Biochemist: The target is a hydrogenase maturation protease from Nostocales. The site is mainly helical, with adjoining loops, and mixes hydrophobic and polar side chains.

Target sequence: MQPVIVIGYGNELRGDDAIGQQVAKVVKYWCLSSVESIAIHQLTPELAEPLANSRLAIFVDACINSQSHEVQVQPLLPNESNTINPHTSDPRTLLSLAQFLYGNSPKAWLITVPGENFKLCDRISLTAQKGITTALSKIMQILEQNNNSWMNSE

Starting minibinder sequence: QKILTETQKKMIKNMLSYLKDKAKLVEESENPEDIEFTDDEIIINMTLIDLFGEDEETFREQLAEILGDDEDDEEVDKYVKLYNLFFSKIQ

A model of the two together, with the target as the first chain:
């Protein structure tokens, strides 16, 4: 059974940019054997291998400029044209790299959580705390929907 | 929402296990209002509120079902105290 991978990323020293890592840490506390959860400062090309070995990937990131102030969930597809900039890594670039290097890329989702404070600070705002809770609920929903899909092979 | 899956019950049990030491601290404290929560504890408590709502009675009933009632009335009470303290702090 191929695992699900959750990747929460961001700079924990920059206030609400810690959102992604905090979500991933709580998912680790769920202790689901079929779910690997990674909290990381930034996306790196070495993630392409675990991505290629997963059936489902969920990326979690903070959103600086949010018109709606809502948690967003969107499907991701590999980015065909842009694999070059590791310092500003786009999860679509990692999906493309997984496909290119290992011949496989998972079904993927990006969850973006609005933050308010991204200054040098080791605390997250109340708004970010609520957004993290919503993101966790969305991850639960994605896992339940895809768990039924994994259990049934039509 | 209403009916928890076995996976959701496992997730909740593991989150509650993370809070076990905090619940004990709250029960034993003479001044529980002075107790501070870490970011992880805040997020876990907020997740439990999102799952069970603000209603103490509902939280207690769901928790008792998840933890098993016969041996754990005192443990359930500890978690209910923690839940109420946390909820009062976010008002």
């Amino acid at each position: 059974m191929q695992p699900v991978i959750v990747i929460g990323y961001g700079n924990e020293l920059r206030g609400d940019d810690a959102i992604g890592q905090q979500v991933a840490k709580v998912v680790k506390y769920w202790c689901l054997s079929s779910v690997e959860s990674i909290a990381i400062h930034q996306l790196t090309p070495e993630l392409a291998e675990p991505l290629a070995n997963s059936r489902l990937a969920i990326f979690v990131d903070a959103c600086i400029n949010s018109q709606s102030h809502e948690v967003q969930v969107q499907p991701l597809l590999p980015n065909e044209s842009n694999t070059i900039n590791p310092h500003t890594s786009d999860p679509r670039t990692l999906l493309s790299l997984a496909q290119f290097l290992y011949g496989n890329s998972p079904k993927a989702w990006l969850i973006t959580v609005p933050g308010e404070n991204f200054k040098l600070c080791d605390r997250i705002s109340l708004t970010a705390q609520k957004g993290i809770t919503t993101a966790l609920s969305k991850i639960m929903q994605i896992l339940e929907q895809n768990n039924n899909s994994w259990m049934n092979s039509e | 929402q209403k009916i928890l899956t076995e996976t959701q019950k496992k997730m909740i049990k593991n989150m509650l296990s993370y809070l076990k030491d905090k619940a004990k601290l709250v029960e034993e404290s003479e001044n529980p209002e002075d107790i501070e929560f870490t970011d992880d504890e805040i997020i876990i408590n907020m997740t439990l509120i999102d799952l069970f709502g603000e209603d103490e009675e509902t939280f207690r009933e769901q928790l008792a079902e998840i933890l098993g009632d016969d041996e754990d009335d005192e443990e359930v009470d500890k978690y209910v105290k923690l839940y109420n303290l946390f909820f009062s702090k976010i008002q």

Structural biologist: The structures and binding effects here come from computation, not measurement. Each trial is compared with the reference, the best design up to that point.

Biochemist: Are D to S at position 40 and D to S at position 50 together expected to increase affinity?

Structural biologist: No, a decrease is expected. In the binder's second helix, D40 hydrogen-bonds to target Q22 and Y29, and D50 rests on target T133. Serine may be too short, but the variant cannot be placed reliably, and neither substitution is isolated.

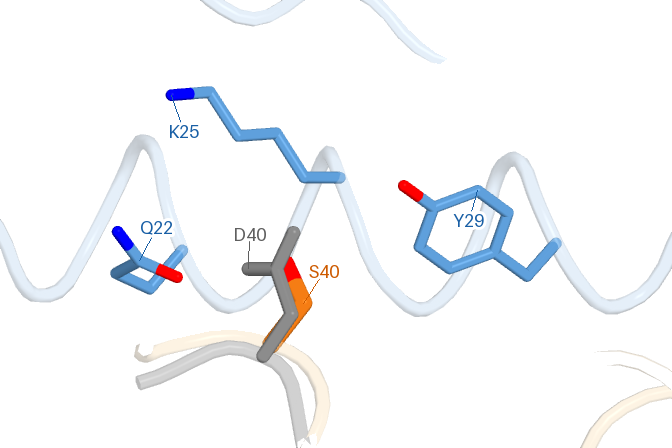
D to S at position 40 near target Q22, K25 and Y29, with the old side chain gray, the new orange and target residues blue. Dashes in these pictures mark polar contacts in a single prediction; some don't hold up in repeat predictions, and the text doesn't count them.

Biochemist: Is M to H at position 46 a gain or a loss?

Structural biologist: Seemingly a loss. Binder M46, also in the second helix, lies against target Q129 and K130. A rigid, polar ring may fit them less well, though the variant's placement is uncertain.

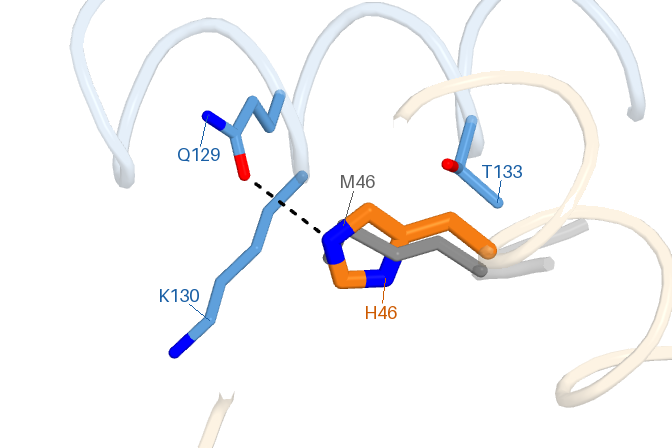
M to H at position 46, with target Q129, K130 and T133.

Biochemist: Would T to Y at position 5 beat the reference?

Structural biologist: Probably not; it would fall short. Binder T5, in a loop, hydrogen-bonds to target E144. Tyrosine's hydroxyl sits much farther out and may miss that partner, but there is no dependable model to check.

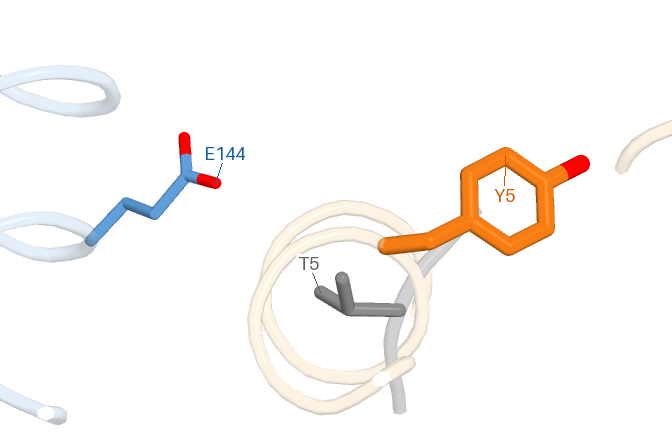
T to Y at position 5, with target E144.

Biochemist: Does I to Y at position 42 improve or spoil binding?

Structural biologist: It is predicted to spoil it. Binder I42 touches target Q129 from the second helix. The ring may be too bulky, although no clear binding arrangement emerges.

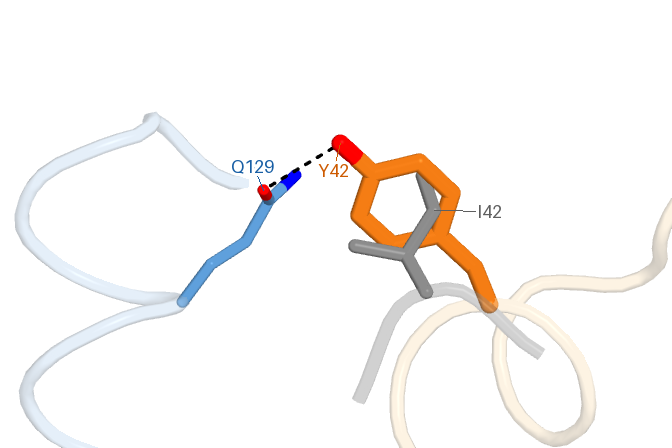
I to Y at position 42, with target Q129.

Biochemist: How would N to S at position 14, with I to Y at position 42, change engagement?

Structural biologist: It is expected to weaken. Binder N14, in the first helix, hydrogen-bonds to the backbone of target W30 and touches C31. The variant's position is unresolved, and since the tyrosine fares worse alone, I cannot blame the serine.

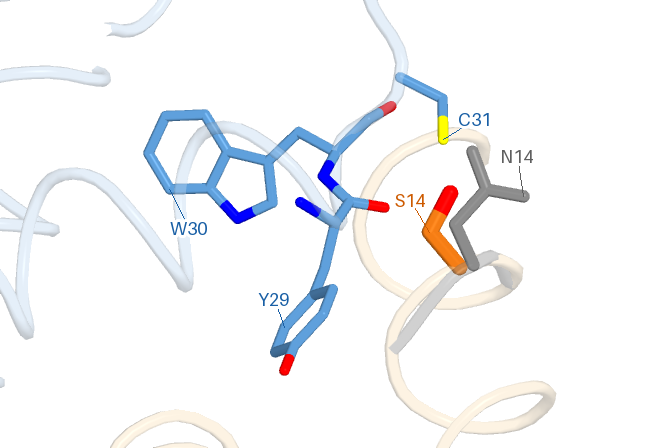
N to S at position 14, laid onto the earlier design's pose, with target Y29, W30 and C31.

Biochemist: Does M to F at position 46 bind better or worse?

Structural biologist: Worse, by prediction. Phenylalanine is hydrophobic but lacks methionine's flexibility against target Q129 and K130. Without a trustworthy placement, that explanation is tentative.

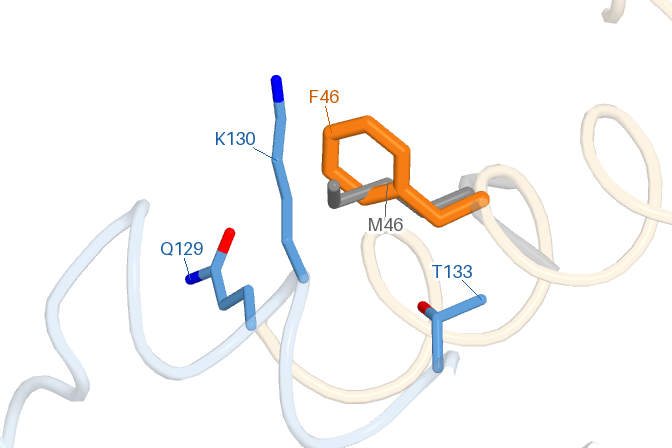
M to F at position 46, with target Q129, K130 and T133.

Biochemist: Is T to L at position 7 expected to increase affinity?

Structural biologist: Yes, a large increase is expected. In the binder's first helix, T7 touches only target L32, whereas leucine also reaches M140, L143 and E144. It probably fills a largely hydrophobic patch that threonine leaves open. Binder K10 picks up target L32 as binder M11 releases it. This becomes the reference.

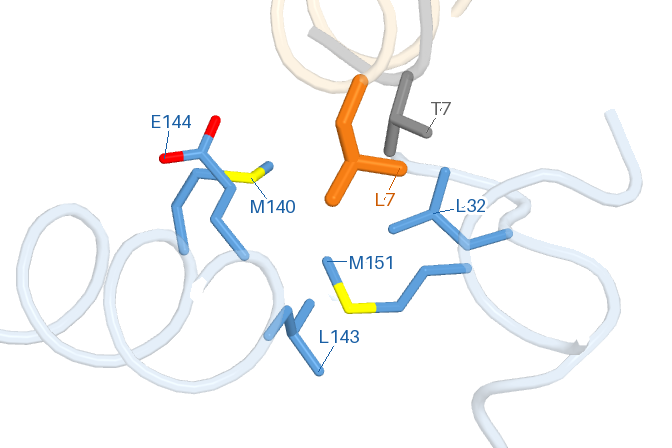
T to L at position 7, with target L32, M140, L143, E144 and M151.

Biochemist: Is M to E at position 46 a gain or a loss?

Structural biologist: Seemingly a large loss. Target K130 might look like a charge partner, but the variant has no reliable placement. Binder M46 may be valuable for covering the carbon portions of target Q129 and K130, a poor job for a carboxylate.

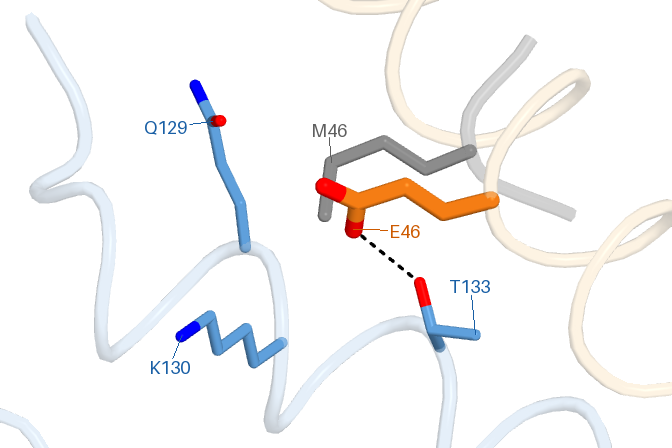
M to E at position 46, with target Q129, K130 and T133.

Biochemist: Would M to F at position 46 beat the reference now that it carries L7?

Structural biologist: Probably not; it would fall short. The ring keeps target Q129 and K130 and adds L126 and T133. Touching more residues need not mean fitting better, and these contacts leave the decline unexplained.

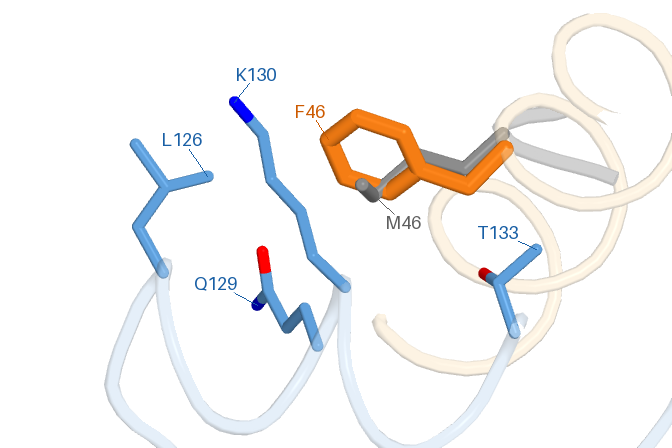
M to F at position 46, with target L126, Q129, K130 and T133.

Biochemist: Do D to I at position 40 and I to W at position 43 together improve or spoil binding?

Structural biologist: They are predicted to spoil it badly. Binder I40 touches target K25 and Y29 but cannot make aspartate's hydrogen bonds. Binder W43 keeps target V26, Q129 and I132, trading Q22 for I124, while binder M46 loses target K130. Lost polarity or added bulk could be responsible.

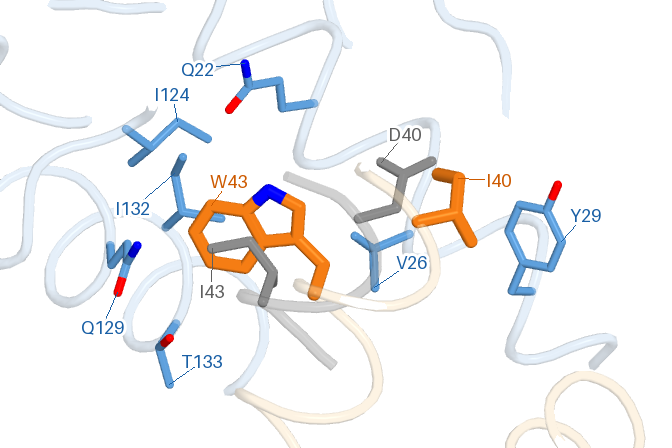
I to W at position 43 and D to I at position 40, with target Q22, V26, Y29, I124, Q129, I132 and T133.

Biochemist: How would T to I at position 5, with K to H at position 10, change engagement?

Structural biologist: It is expected to weaken. Isoleucine has no hydroxyl and loses threonine's hold on target E144. Binder H10 hydrogen-bonds to the backbone of target C31 but gives up lysine's contacts with L32 and E154. Either substitution could carry the cost.

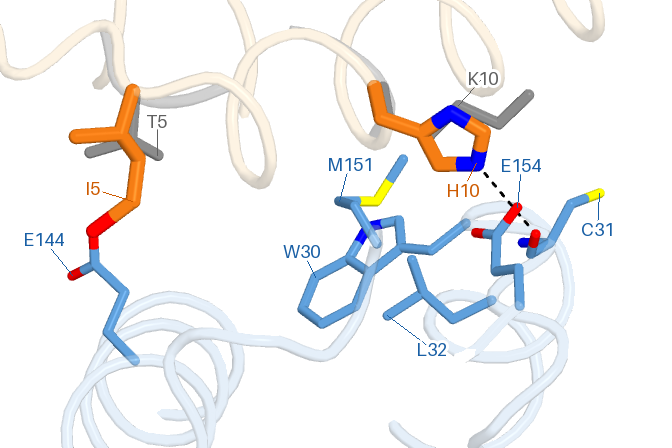
K to H at position 10 and T to I at position 5, with target W30, C31, L32, E144, M151 and E154.

Biochemist: Does D to E at position 40 bind better or worse?

Structural biologist: Better, by prediction, and it becomes the reference. The longer acid lies against target K25 and Y29, and binder D39 gains target I124. Yet the hydrogen bonds to target Q22 and Y29 disappear, along with some packing by binder I43 and I44. Bringing the charge toward K25 may help, but the contacts explain this only partly.

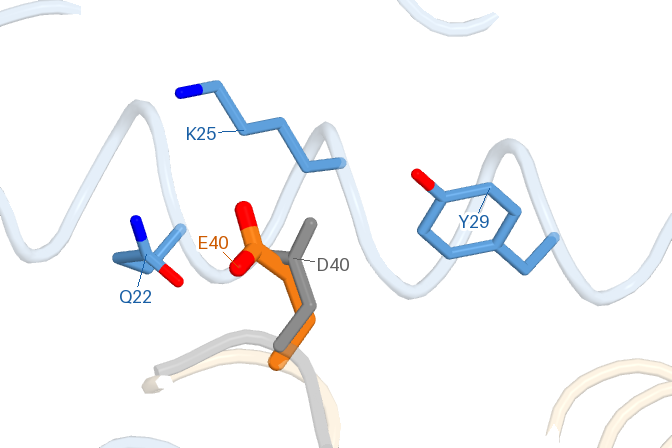
D to E at position 40, with target Q22, K25 and Y29.

Biochemist: Are I to M at position 44 and D to E at position 50 together expected to increase affinity?

Structural biologist: Yes, an increase is expected. Binder I44 touches target V26, while methionine spans V26 and Y29. Binder E50 stays on target T133, binder E40 gains a hydrogen bond to target Q22, and binder I43 leaves target V26. Extra reach may help, though I cannot divide the credit. Both enter the reference.

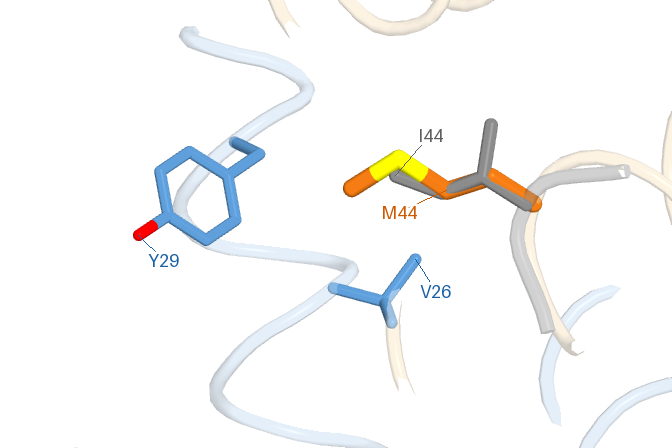
I to M at position 44, with target V26 and Y29.

Biochemist: Is T to L at position 47 a gain or a loss?

Structural biologist: Seemingly a loss. Binder T47, in the second helix, only grazes target T133 and L136. Leucine sits against both, but binder L7 loses target M140, and binder F37 and D39 lose contacts with target R123. The added bulk may shift the binder.

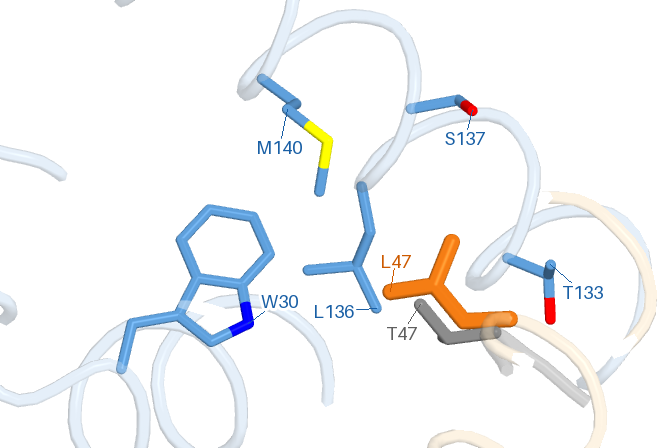
T to L at position 47, with target W30, T133, L136, S137 and M140.

Biochemist: Would M to F at position 46 beat this later reference?

Structural biologist: Probably not; it would fall far short. The ring meets target L126, K130 and T133 but leaves Q129, and the binder's hydrogen bonds to target R123 and Q22 vanish. Again, flexible methionine seems the better fit.

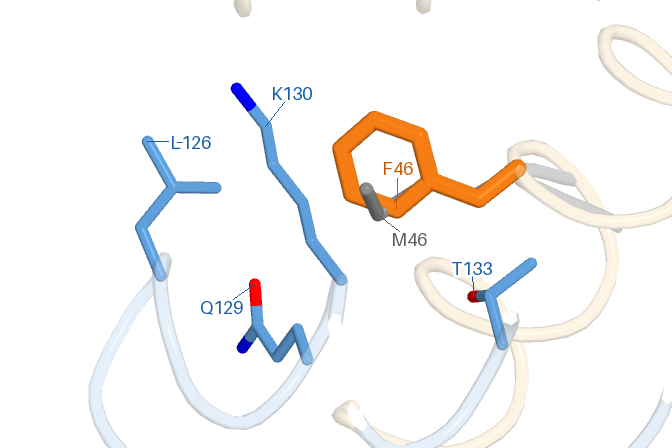
M to F at position 46, with target L126, Q129, K130 and T133.

Biochemist: Does I to V at position 42 improve or spoil binding?

Structural biologist: It seems to do neither, so the reference keeps isoleucine. The smaller valine still reaches target Q129. Binder F37's backbone hydrogen bond and D39's salt bridge to target R123 both go, suggesting that their loss need not be costly.

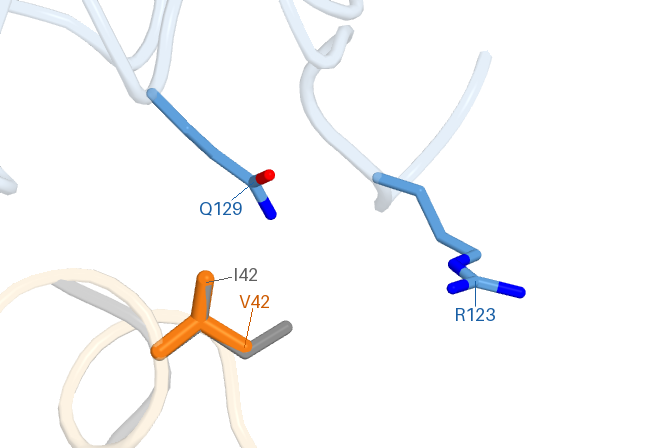
I to V at position 42, with target R123 and Q129.

Biochemist: How would L to V at position 82 change engagement?

Structural biologist: It is expected to weaken sharply. Neither side chain has a steady target contact from the binder's fourth helix, yet hydrogen bonds to target R123 and Q22 are lost. Valine, smaller and less suited to helices, may disturb the fold; direct contacts offer no explanation.

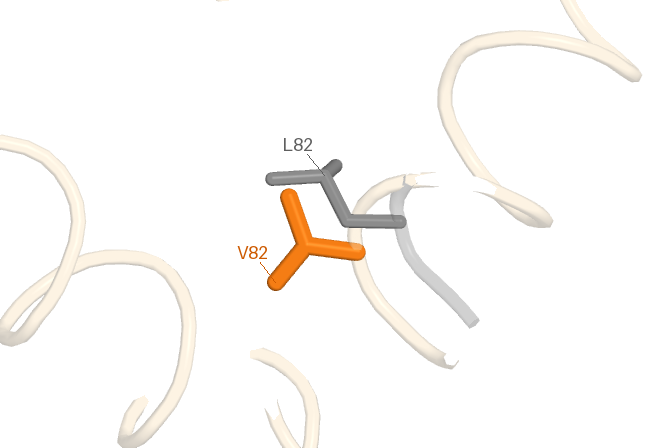
L to V at position 82, with no target residue close enough to draw.

Biochemist: Does D to E at position 72 bind better or worse?

Structural biologist: About the same, by prediction. This binder loop position keeps its charge and has no stable target contact either way. The reference stays.

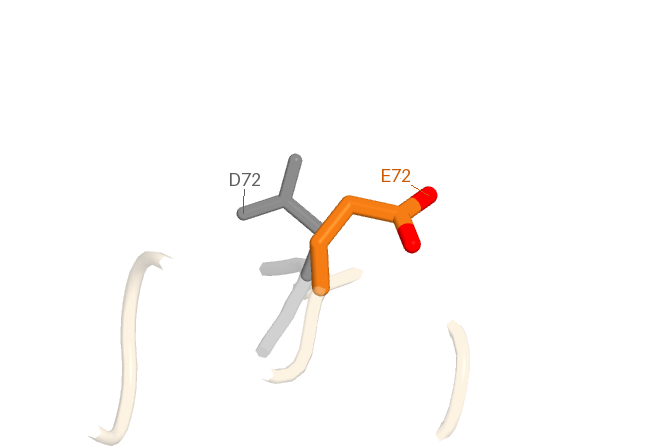
D to E at position 72, with no target residue close enough to draw.

Biochemist: Which design is best overall?

Structural biologist: The one carrying L7, E40, M44 and E50. Its modelled interface is confident, and it is predicted to bind far better than the start.

Final sequence: QKILTELQKKMIKNMLSYLKDKAKLVEESENPEDIEFTDEEIIMNMTLIELFGEDEETFREQLAEILGDDEDDEEVDKYVKLYNLFFSKIQ

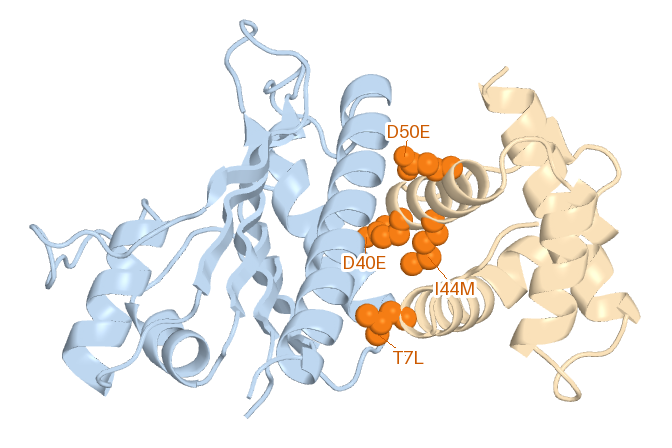
The final complex, target pale blue and binder pale orange, with side chains that differ from the start as orange spheres.

Biochemist: What does this target want from a binder?

Structural biologist: The predictions favor leucine at binder position 7, against the hydrophobic patch around target M140 and L143, with threonine at 5 bonding to target E144. Binder M11, N14, M15 and Y18 cover target W30 and Y29, though their individual worth is untested.

Along the second helix, they favor glutamate at 40 near target Q22, isoleucine or valine at 42, and flexible methionine at 46 against target Q129 and K130. Binder I43 rests on target I132. Methionine at 44, over target V26 and Y29, and glutamate at 50, on target T133, are supported as a pair.

They disfavor tyrosine at 5 or 42, rings or glutamate at 46, leucine at 47, and valine at 82, even though that position lies outside the interface.